A nanobody against an HTH arsR-type domain-containing protein

The nanobody covered a surface of its target, an HTH arsR-type domain-containing protein, that ran from a group of helices with exposed hydrophobic side chains, across a short loop, to two strands joined by a positively charged turn. Nothing was measured: all structures and outcomes here were computed predictions.

Target sequence: MTETHQPCCTELPEMSSEQLARLASLFRLLGDEGRLKLVMACIDAPQPVCCLSEISGMSQPLTSHHLRGLREARILKSSRRGKQVLYELDDHHIRHVVLDLASHVLEPCD

Starting nanobody: EVQLLESGGGEVQPGGSLRLSCAASGFTFSSYGMSWYRQAPGKQREWVSYITLPNLSFYAESVKGRFTISRDNAKNTLYLQMSSLRAEDTAVYYCAKPSSDPPDTDDRSGLFVWGQGTLVTVKP

The predicted pose of the binder on its target:
């Protein structure tokens, strides 16, 4: 049983150098228009690879390549339904960040 | 039971416009992204458009700039505004909802709940 000596965060969370580098890597991955389209297409529900290829306008091999990178970074997660592989957002934190930024972009007169 | 009922199809001249509607019931409409598909005679069903909850819209290249997808959550209705219609747009148009708990399937159509479709005919 691990003992907790004091509250972890009373203000802003502290991040190690490694944690900050990982966060920067997530933003770098999202900074590609093709990968961002895939993430946005998954905002509401799991999506099969073939639909993500259509929605993004990328070939299936390229779509699968990007989806694998997004899964390894835990931006997306995958599941299987027969031969269909489905992708969805890994958690609600990713969803909130992407939706907030999308809302910012869509509001030209903030 | 999930039900999707498309309407608004008909005959139109090339260059004309139509607005399709899909009345949804049996689920919380506002909780799902929604799609339009179409199927021409003798062809496989093809994706046309997808709209997310925050109203991000995606379109097949063949319809970009001519078709607009939209939704009205208060009326539980999905729309497809079609303009500059061409002969190749002739098809039965279907709205689609992702299945909440889809079965294992080798065909992607099993991942969706479909309406009965509405026929759009673009005449020369």
């Amino acid at each position: 049983m691990t003992e907790t000596h004091q509250p972890c965060c009373t203000e802003l969370p502290e991040m190690s150098s490694e944690q900050l580098a990982r966060l920067a890597s997530l933003f770098r991955l999202l900074g590609d228009e093709g990968r961002l389209k895939l993430v946005m297409a998954c905002i509401d529900a799991p999506q099969p690879v073939c639909c993500l290829s259509e929605i993004s306008g990328m070939s299936q091999p390229l779509t699968s390549h990007h989806l694998r990178g997004l899964r390894e970074a835990r931006i997306l997660k995958s599941s299987r339904r027969g031969k269909q592989v489905l992708y969805e957002l890994d958690d609600h934190h990713i969803r909130h960040v992407v939706l907030d930024l999308a809302s910012h972009v869509l509001e030209p007169c903030d | 039971e999930v039900q999707l009922l498309e309407s608004g199809g008909g005959e139109v001249q090339p260059g004309g416009s139509l607005r399709l509607s899909c009345a949804a019931s049996g689920f919380t409409f506002s909780s799902y992204g929604m799609s339009w598909y179409r199927q021409a005679p003798g062809k496989q069903r093809e994706w046309v458009s997808y709209i997310t909850l925050p109203n991000l819209s995606f379109y097949a290249e063949s319809v970009k700039g001519r078709f607009t997808i939209s939704r009205d959550n208060a009326k539980n209705t999905l729309y497809l505004q079609m303009s500059s219609l061409r002969a190749e747009d002739t098809a039965v148009y279907y709205c689609a909802k992702p299945s909440s708990d889809p079965p294992d399937t080798d065909d992607r159509s099993g991942l969706f709940v479909w309406g009965q479709g509405t026929l759009v005919t673009v005449k020369p």

At the start, the binder's CDR2 lay against the helices, while CDR3 reached toward the strands and turn. Each step made one or more swaps in the working design, meaning the best binder so far, and was compared with it. Residues belong to the binder unless marked as the target's.

The first step was Pro54→Ile in CDR2, where the proline rested on target Ile43 and Leu99. Computationally, the variant bound more favorably than the starting design, and the swap was kept. Isoleucine touched the same pair, while Asp104 lost contact with target Arg81. The larger aliphatic side chain may have suited this hydrophobic patch better.

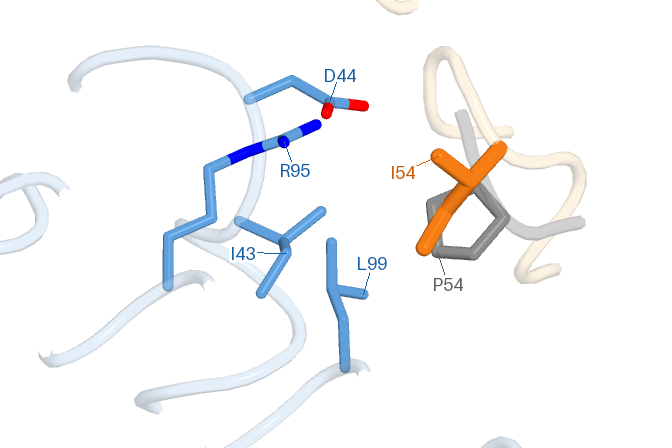
Pro54→Ile, with the old side chain in gray, the new one in orange, and target Ile43, Asp44, Arg95 and Leu99 in blue. These views use one predicted model apiece and draw its polar contacts as dashes; the text follows the consensus of the predictions, so the two can differ.

Ser31→Thr/Tyr32→Ser changed two CDR1 residues that had no steady contact with the target. The pair amounted to a predicted upgrade to binding and was kept. Both new residues only grazed target Asp44. Elsewhere, Pro98 met target Ala45, and target Arg81 gained a salt bridge from Asp101 and a backbone hydrogen bond from Pro102, although Phe58 left target Met40. The benefit was probably indirect, through a resettling of CDR3.

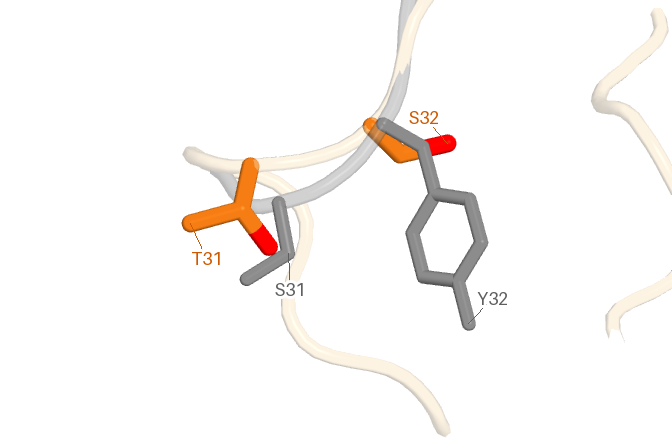
Ser31→Thr/Tyr32→Ser, with the earlier binder laid onto the new pose.

In Thr52→Ile/Asp101→Asn, the threonine had only brushed target Met40 and Asp44, and the aspartate had formed the salt bridge to target Arg81. This sequence was predicted to bind more loosely and was dropped. Ile52 settled against target Ile43 and Asp44, and Tyr50 traded a hydrogen bond to target Asp44 for contact with target Ala41. The neutral Asn101 hardly reached target Arg81. Losing the charge pair was a plausible cause, though neither swap was tested alone.

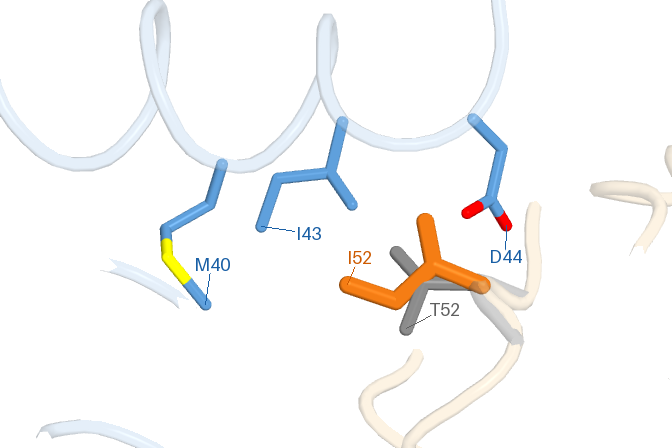
Thr52→Ile beside target Met40, Ile43 and Asp44.

Tyr50→Asn/Leu53→Ile altered CDR2. Tyr50 had hydrogen-bonded to target Asp44 and leaned on target Ile55, while Leu53 had touched target Ile43 and Asp44, with a backbone hydrogen bond to the latter. Binding was expected to decrease, so the working design stood. The short Asn50 lost the hydrogen bond and scarcely met target Ile55, and Ile53 held on to target Asp44 but not Ile43. Thinner cover of the two target isoleucines may explain the result.

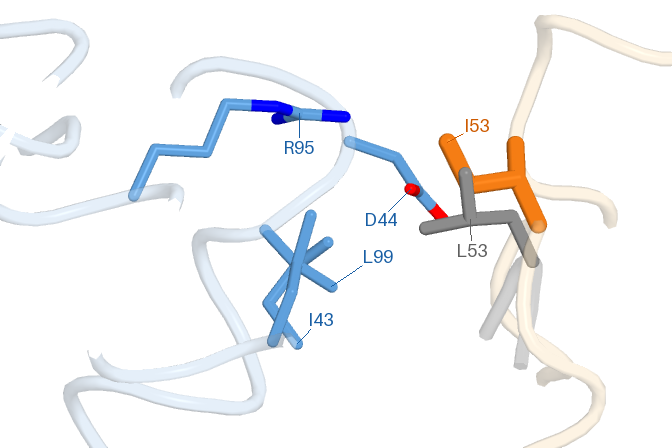
Leu53→Ile with target Ile43, Asp44, Arg95 and Leu99.

Asp104→Tyr replaced a CDR3 residue lying against target Arg81 and Gly82. The computed binding call was a loss, and aspartate stayed. Tyrosine touched the same residues, but Thr105 lost its backbone-to-backbone hydrogen bond with target Arg81, and Leu111 came away from target Leu86. The ring probably nudged the loop out of place, and removing a negative charge near the basic turn may have added to the cost.

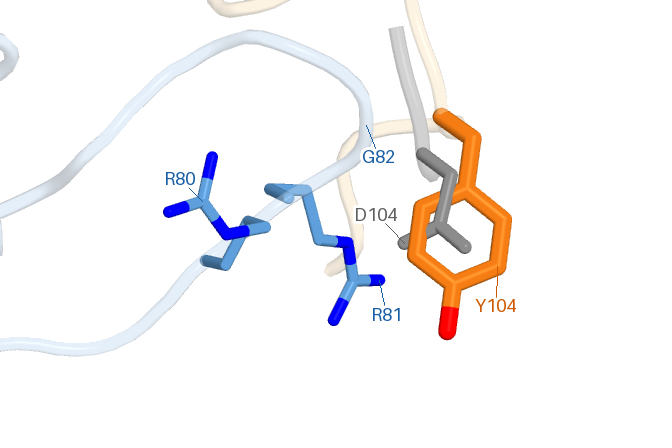
Asp104→Tyr beside target Arg80, Arg81 and Gly82.

Leu111→Glu changed a CDR3 residue nestled among target Pro48, Arg81, Gln84 and Leu86. The model estimated that it greatly diminished binding, and it was discarded. The variant could not be placed reliably on the target, so its contacts were unknown. Most likely, a carboxylate was too costly to bury where leucine had covered nonpolar surface.

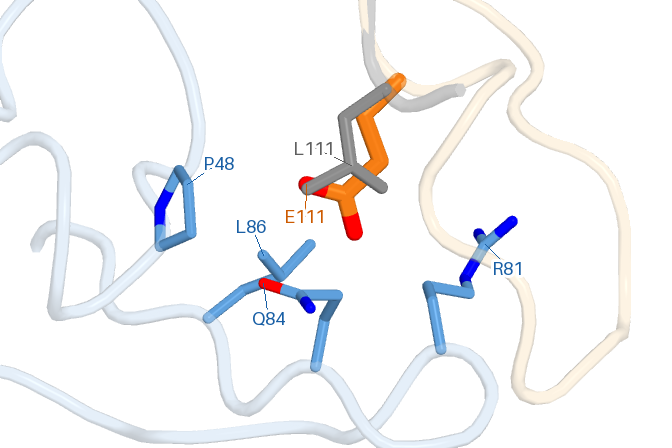
Leu111→Glu, laid onto the earlier design's pose, with target Pro48, Arg81, Gln84 and Leu86.

Next came Thr52→Ile/Leu53→Arg/Ser99→Asp. Thr52 still only skimmed target Met40 and Asp44, Leu53 lay on target Ile43 and Asp44, and Ser99 had no steady partner. In the model, this binder compared favorably with the working design and replaced it. Arg53 kept the backbone hydrogen bond to target Asp44, added a salt bridge to it and reached target Leu99, despite lying near the like charge of target Arg95. Ile52 met target Ile43, Tyr50 again exchanged target Asp44 for Ala41, and Asp99 made no lasting contact. The salt bridge and the hydrophobic contact at position 52 could both have helped, but their shares could not be separated.

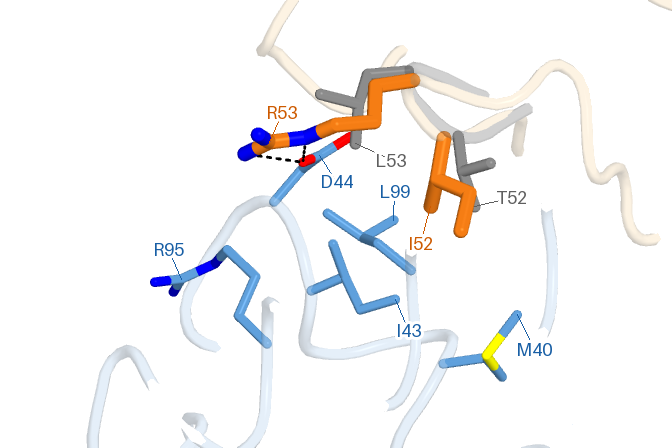
Leu53→Arg and Thr52→Ile with target Met40, Ile43, Asp44, Arg95 and Leu99.

Met34→Ile/Ser57→Thr involved a CDR1 and a CDR2 residue, neither in regular contact with the target. It counted as an upgrade to modelled binding, and both swaps were carried forward. The new residues also stayed off the target, but Gly33 gained a backbone hydrogen bond to target Asp44 and Arg53 reached target Ile43, while Tyr50 left target Ala41. The β-branched side chains may have helped position the loops from behind.

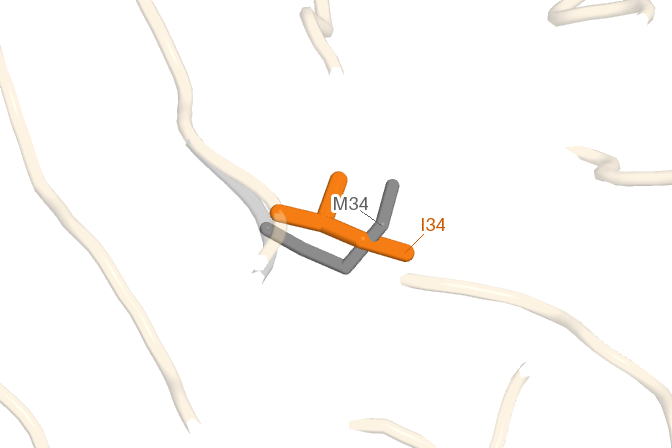
Met34→Ile, with no target residue near enough to be drawn.

Asp106→Gln changed a CDR3 residue that touched target Lys83 and made a backbone hydrogen bond to target Gln84. The sequence was predicted to bind about as tightly as before and was not adopted. Glutamine kept the hydrogen bond and gave up the lysine contact, which suggested that the backbone mattered more here than the side chain.

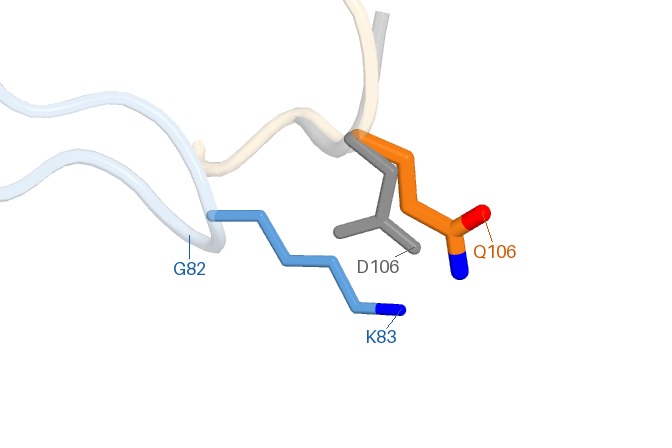
Asp106→Gln near target Gly82 and Lys83.

Ile52→Phe put a ring where isoleucine sat against target Ile43 and Asp44. Binding was expected to fall sharply, and isoleucine stayed. Phenylalanine reached target Met40, Ile43 and Leu99, and Ile54 and Phe58 picked up target Leu106 and Lys37, respectively. However, Tyr50 lost its hydrogen bond to target Gln47, and Arg53 lost both target Ile43 and its backbone bond to target Asp44. The ring seemed to wedge CDR2 away from its polar partners.

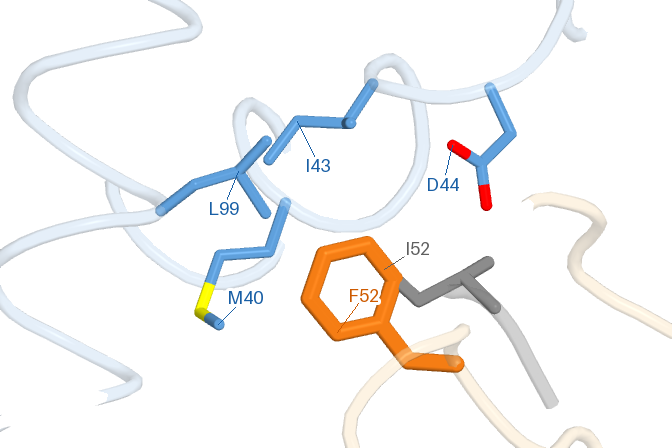
Ile52→Phe among target Met40, Ile43, Asp44 and Leu99.

Ile52→Asn/Phe112→Glu replaced the same isoleucine, on target Ile43 and Asp44, and a CDR3 ring that covered target Cys51. The predicted call for binding was a large loss, and neither swap was kept. Asn52 hydrogen-bonded to the backbone of target Met40 in place of the old packing, and Glu112 found no steady partner. Tyr50 also lost its bond to target Gln47, and Phe58 left target Met40. One new hydrogen bond apparently could not repay the lost packing, though either swap might have dominated.

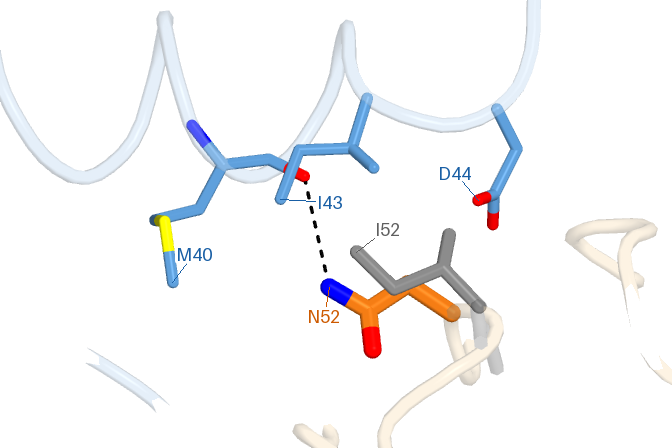
Ile52→Asn with target Met40, Ile43 and Asp44.

Ile52→Leu tried an isomer of the residue lying on target Ile43 and Asp44. By the model's estimate it diminished binding, and it was set aside. Leucine touched the same residues, and Ile54 even gained target Ala102, so the contacts did not explain the result. The site may prefer isoleucine's β-branched shape.

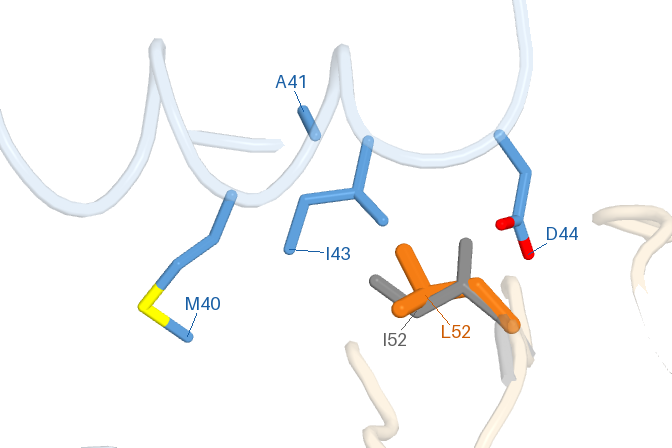
Ile52→Leu beside target Met40, Ala41, Ile43 and Asp44.

In Phe58→Ile/Pro102→Asp, the CDR2 phenylalanine had rested on target Met40 and Ile55, and the CDR3 proline had held target Arg81 through packing and a backbone hydrogen bond. Computationally, this binder bound far less favorably than the working design and was rejected. Ile58 kept both partners, but Asp102 made no steady contact, Asp104 left target Arg81 and Gly82, and Thr105 lost its backbone bond to target Arg81. Tyr50 and Ile52 gained target Ala41 and Met40, respectively, while Lys64 neared the like-charged target Lys37. Proline's rigidity may have been holding CDR3 against the turn, although a cost from Ile58 could not be excluded.

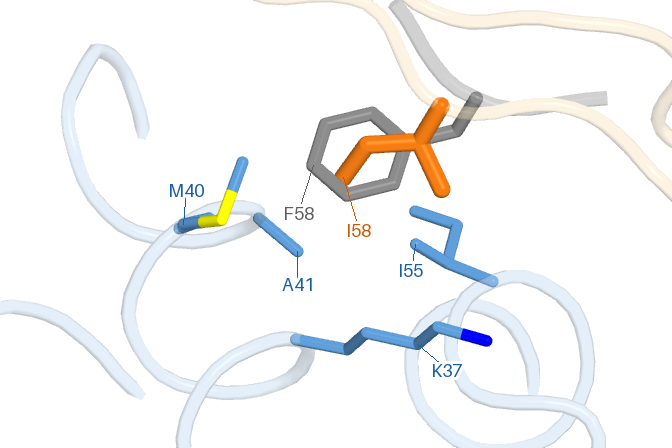
Phe58→Ile with target Lys37, Met40, Ala41 and Ile55.

Asp104→Asn/Asp107→Gln neutralized two CDR3 acids, the first lying on target Arg81 and Gly82 and the second just brushing target Gln84. The pair was roughly neutral for predicted binding and was not carried forward. Asn104 kept both contacts and added a hydrogen bond to the backbone of target Gly82, while Gln107 remained peripheral. Neither charge appeared essential, which pointed to bulk as the earlier problem with tyrosine.

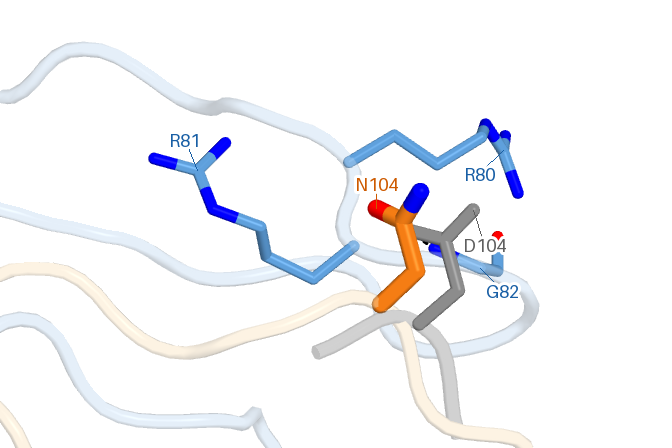
Asp104→Asn beside target Arg80, Arg81 and Gly82.

Arg53→Met/Asp104→Trp replaced the arginine that paired with target Asp44 and touched target Ile43 and Leu99, along with the aspartate on target Arg81 and Gly82. The sequence was modelled as binding more loosely and was dropped. Methionine preserved the packing and backbone bond but could not form the salt bridge. Tryptophan kept its position's contacts, yet Thr105 again lost its bond to target Arg81. Either loss could have been responsible.

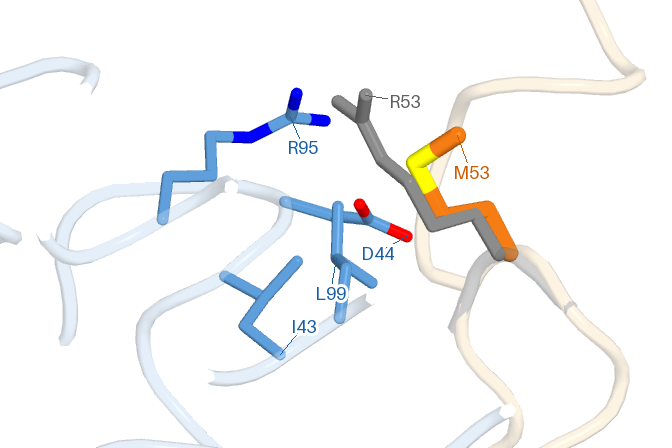
Arg53→Met with target Ile43, Asp44, Arg95 and Leu99.

Ile54→Tyr/Asp104→Tyr changed the isoleucine on target Leu99 and the aspartate on target Arg81 and Gly82. Binding was expected to decrease, and the working design was retained. Tyr54 still met target Leu99, but Tyr104 kept only target Arg81. Tyr50 gained target Ala41, while the backbone bonds from Gly33 to target Asp44 and from Thr105 to target Arg81 disappeared. Tyr104 had been unfavorable alone and probably contributed again, leaving the effect of Tyr54 uncertain.

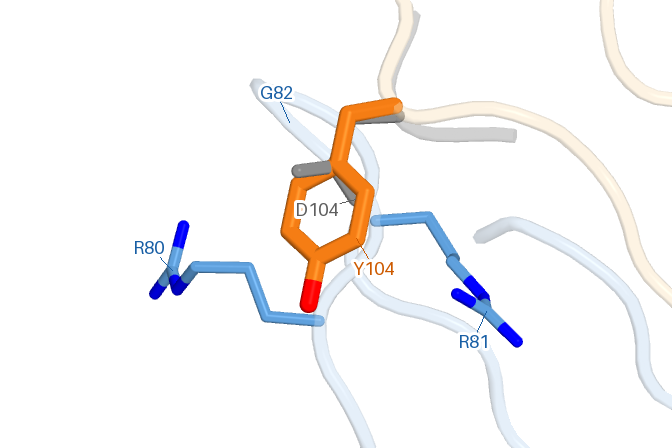
Asp104→Tyr with target Arg80, Arg81 and Gly82.

The best design overall carried Ser31→Thr/Tyr32→Ser/Met34→Ile/Thr52→Ile/Leu53→Arg/Pro54→Ile/Ser57→Thr/Ser99→Asp. It was predicted to bind far better than the starting nanobody, and its interface was modelled with confidence.

Final nanobody: EVQLLESGGGEVQPGGSLRLSCAASGFTFSTSGISWYRQAPGKQREWVSYIIRINLTFYAESVKGRFTISRDNAKNTLYLQMSSLRAEDTAVYYCAKPDSDPPDTDDRSGLFVWGQGTLVTVKP

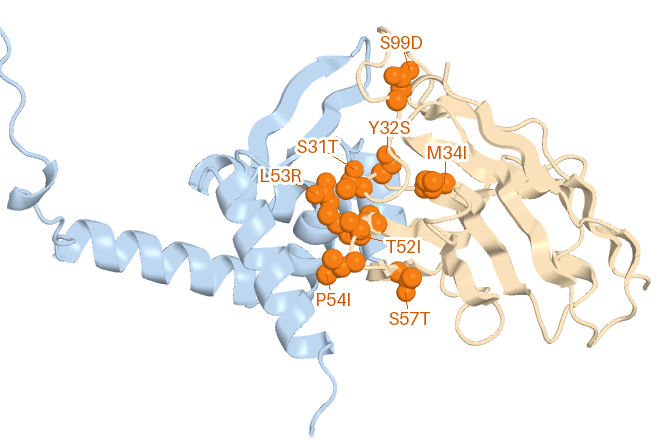
The final complex, with the target in pale blue, the binder in pale orange and the side chains that differ from the start as orange spheres.

On the helices, the predictions favored hydrophobic cover of a particular shape. Isoleucine at 52, on target Ile43, did better than leucine and much better than phenylalanine, and isoleucine at 54, on target Leu99, did better than proline. The aromatic Trp47, Tyr50 and Phe58 covered target Ile55, though none was tested alone. At target Asp44, the favored designs combined a salt bridge from Arg53 with backbone hydrogen bonds from Gly33 and Arg53. Swaps with little or no direct contact, at 31 and 32 and at 34 and 57, also helped in pairs.

In CDR3, the predictions favored a loop whose backbone stayed paired with the target's turn through Thr105, with an acid at 101 facing target Arg81, proline at 102 and a small polar residue at 104. They favored hydrophobic Leu111 over target Pro48 and Leu86 and, less certainly, Phe112 over target Cys51. Arg108 paired with target Glu54 but was never varied, and positions 106 and 107 tolerated glutamine. The clearest things to avoid were a ring at 52 or 104 and an acid at 111, along with swaps that added contacts at the expense of the backbone hydrogen bonds to target Asp44 and Arg81.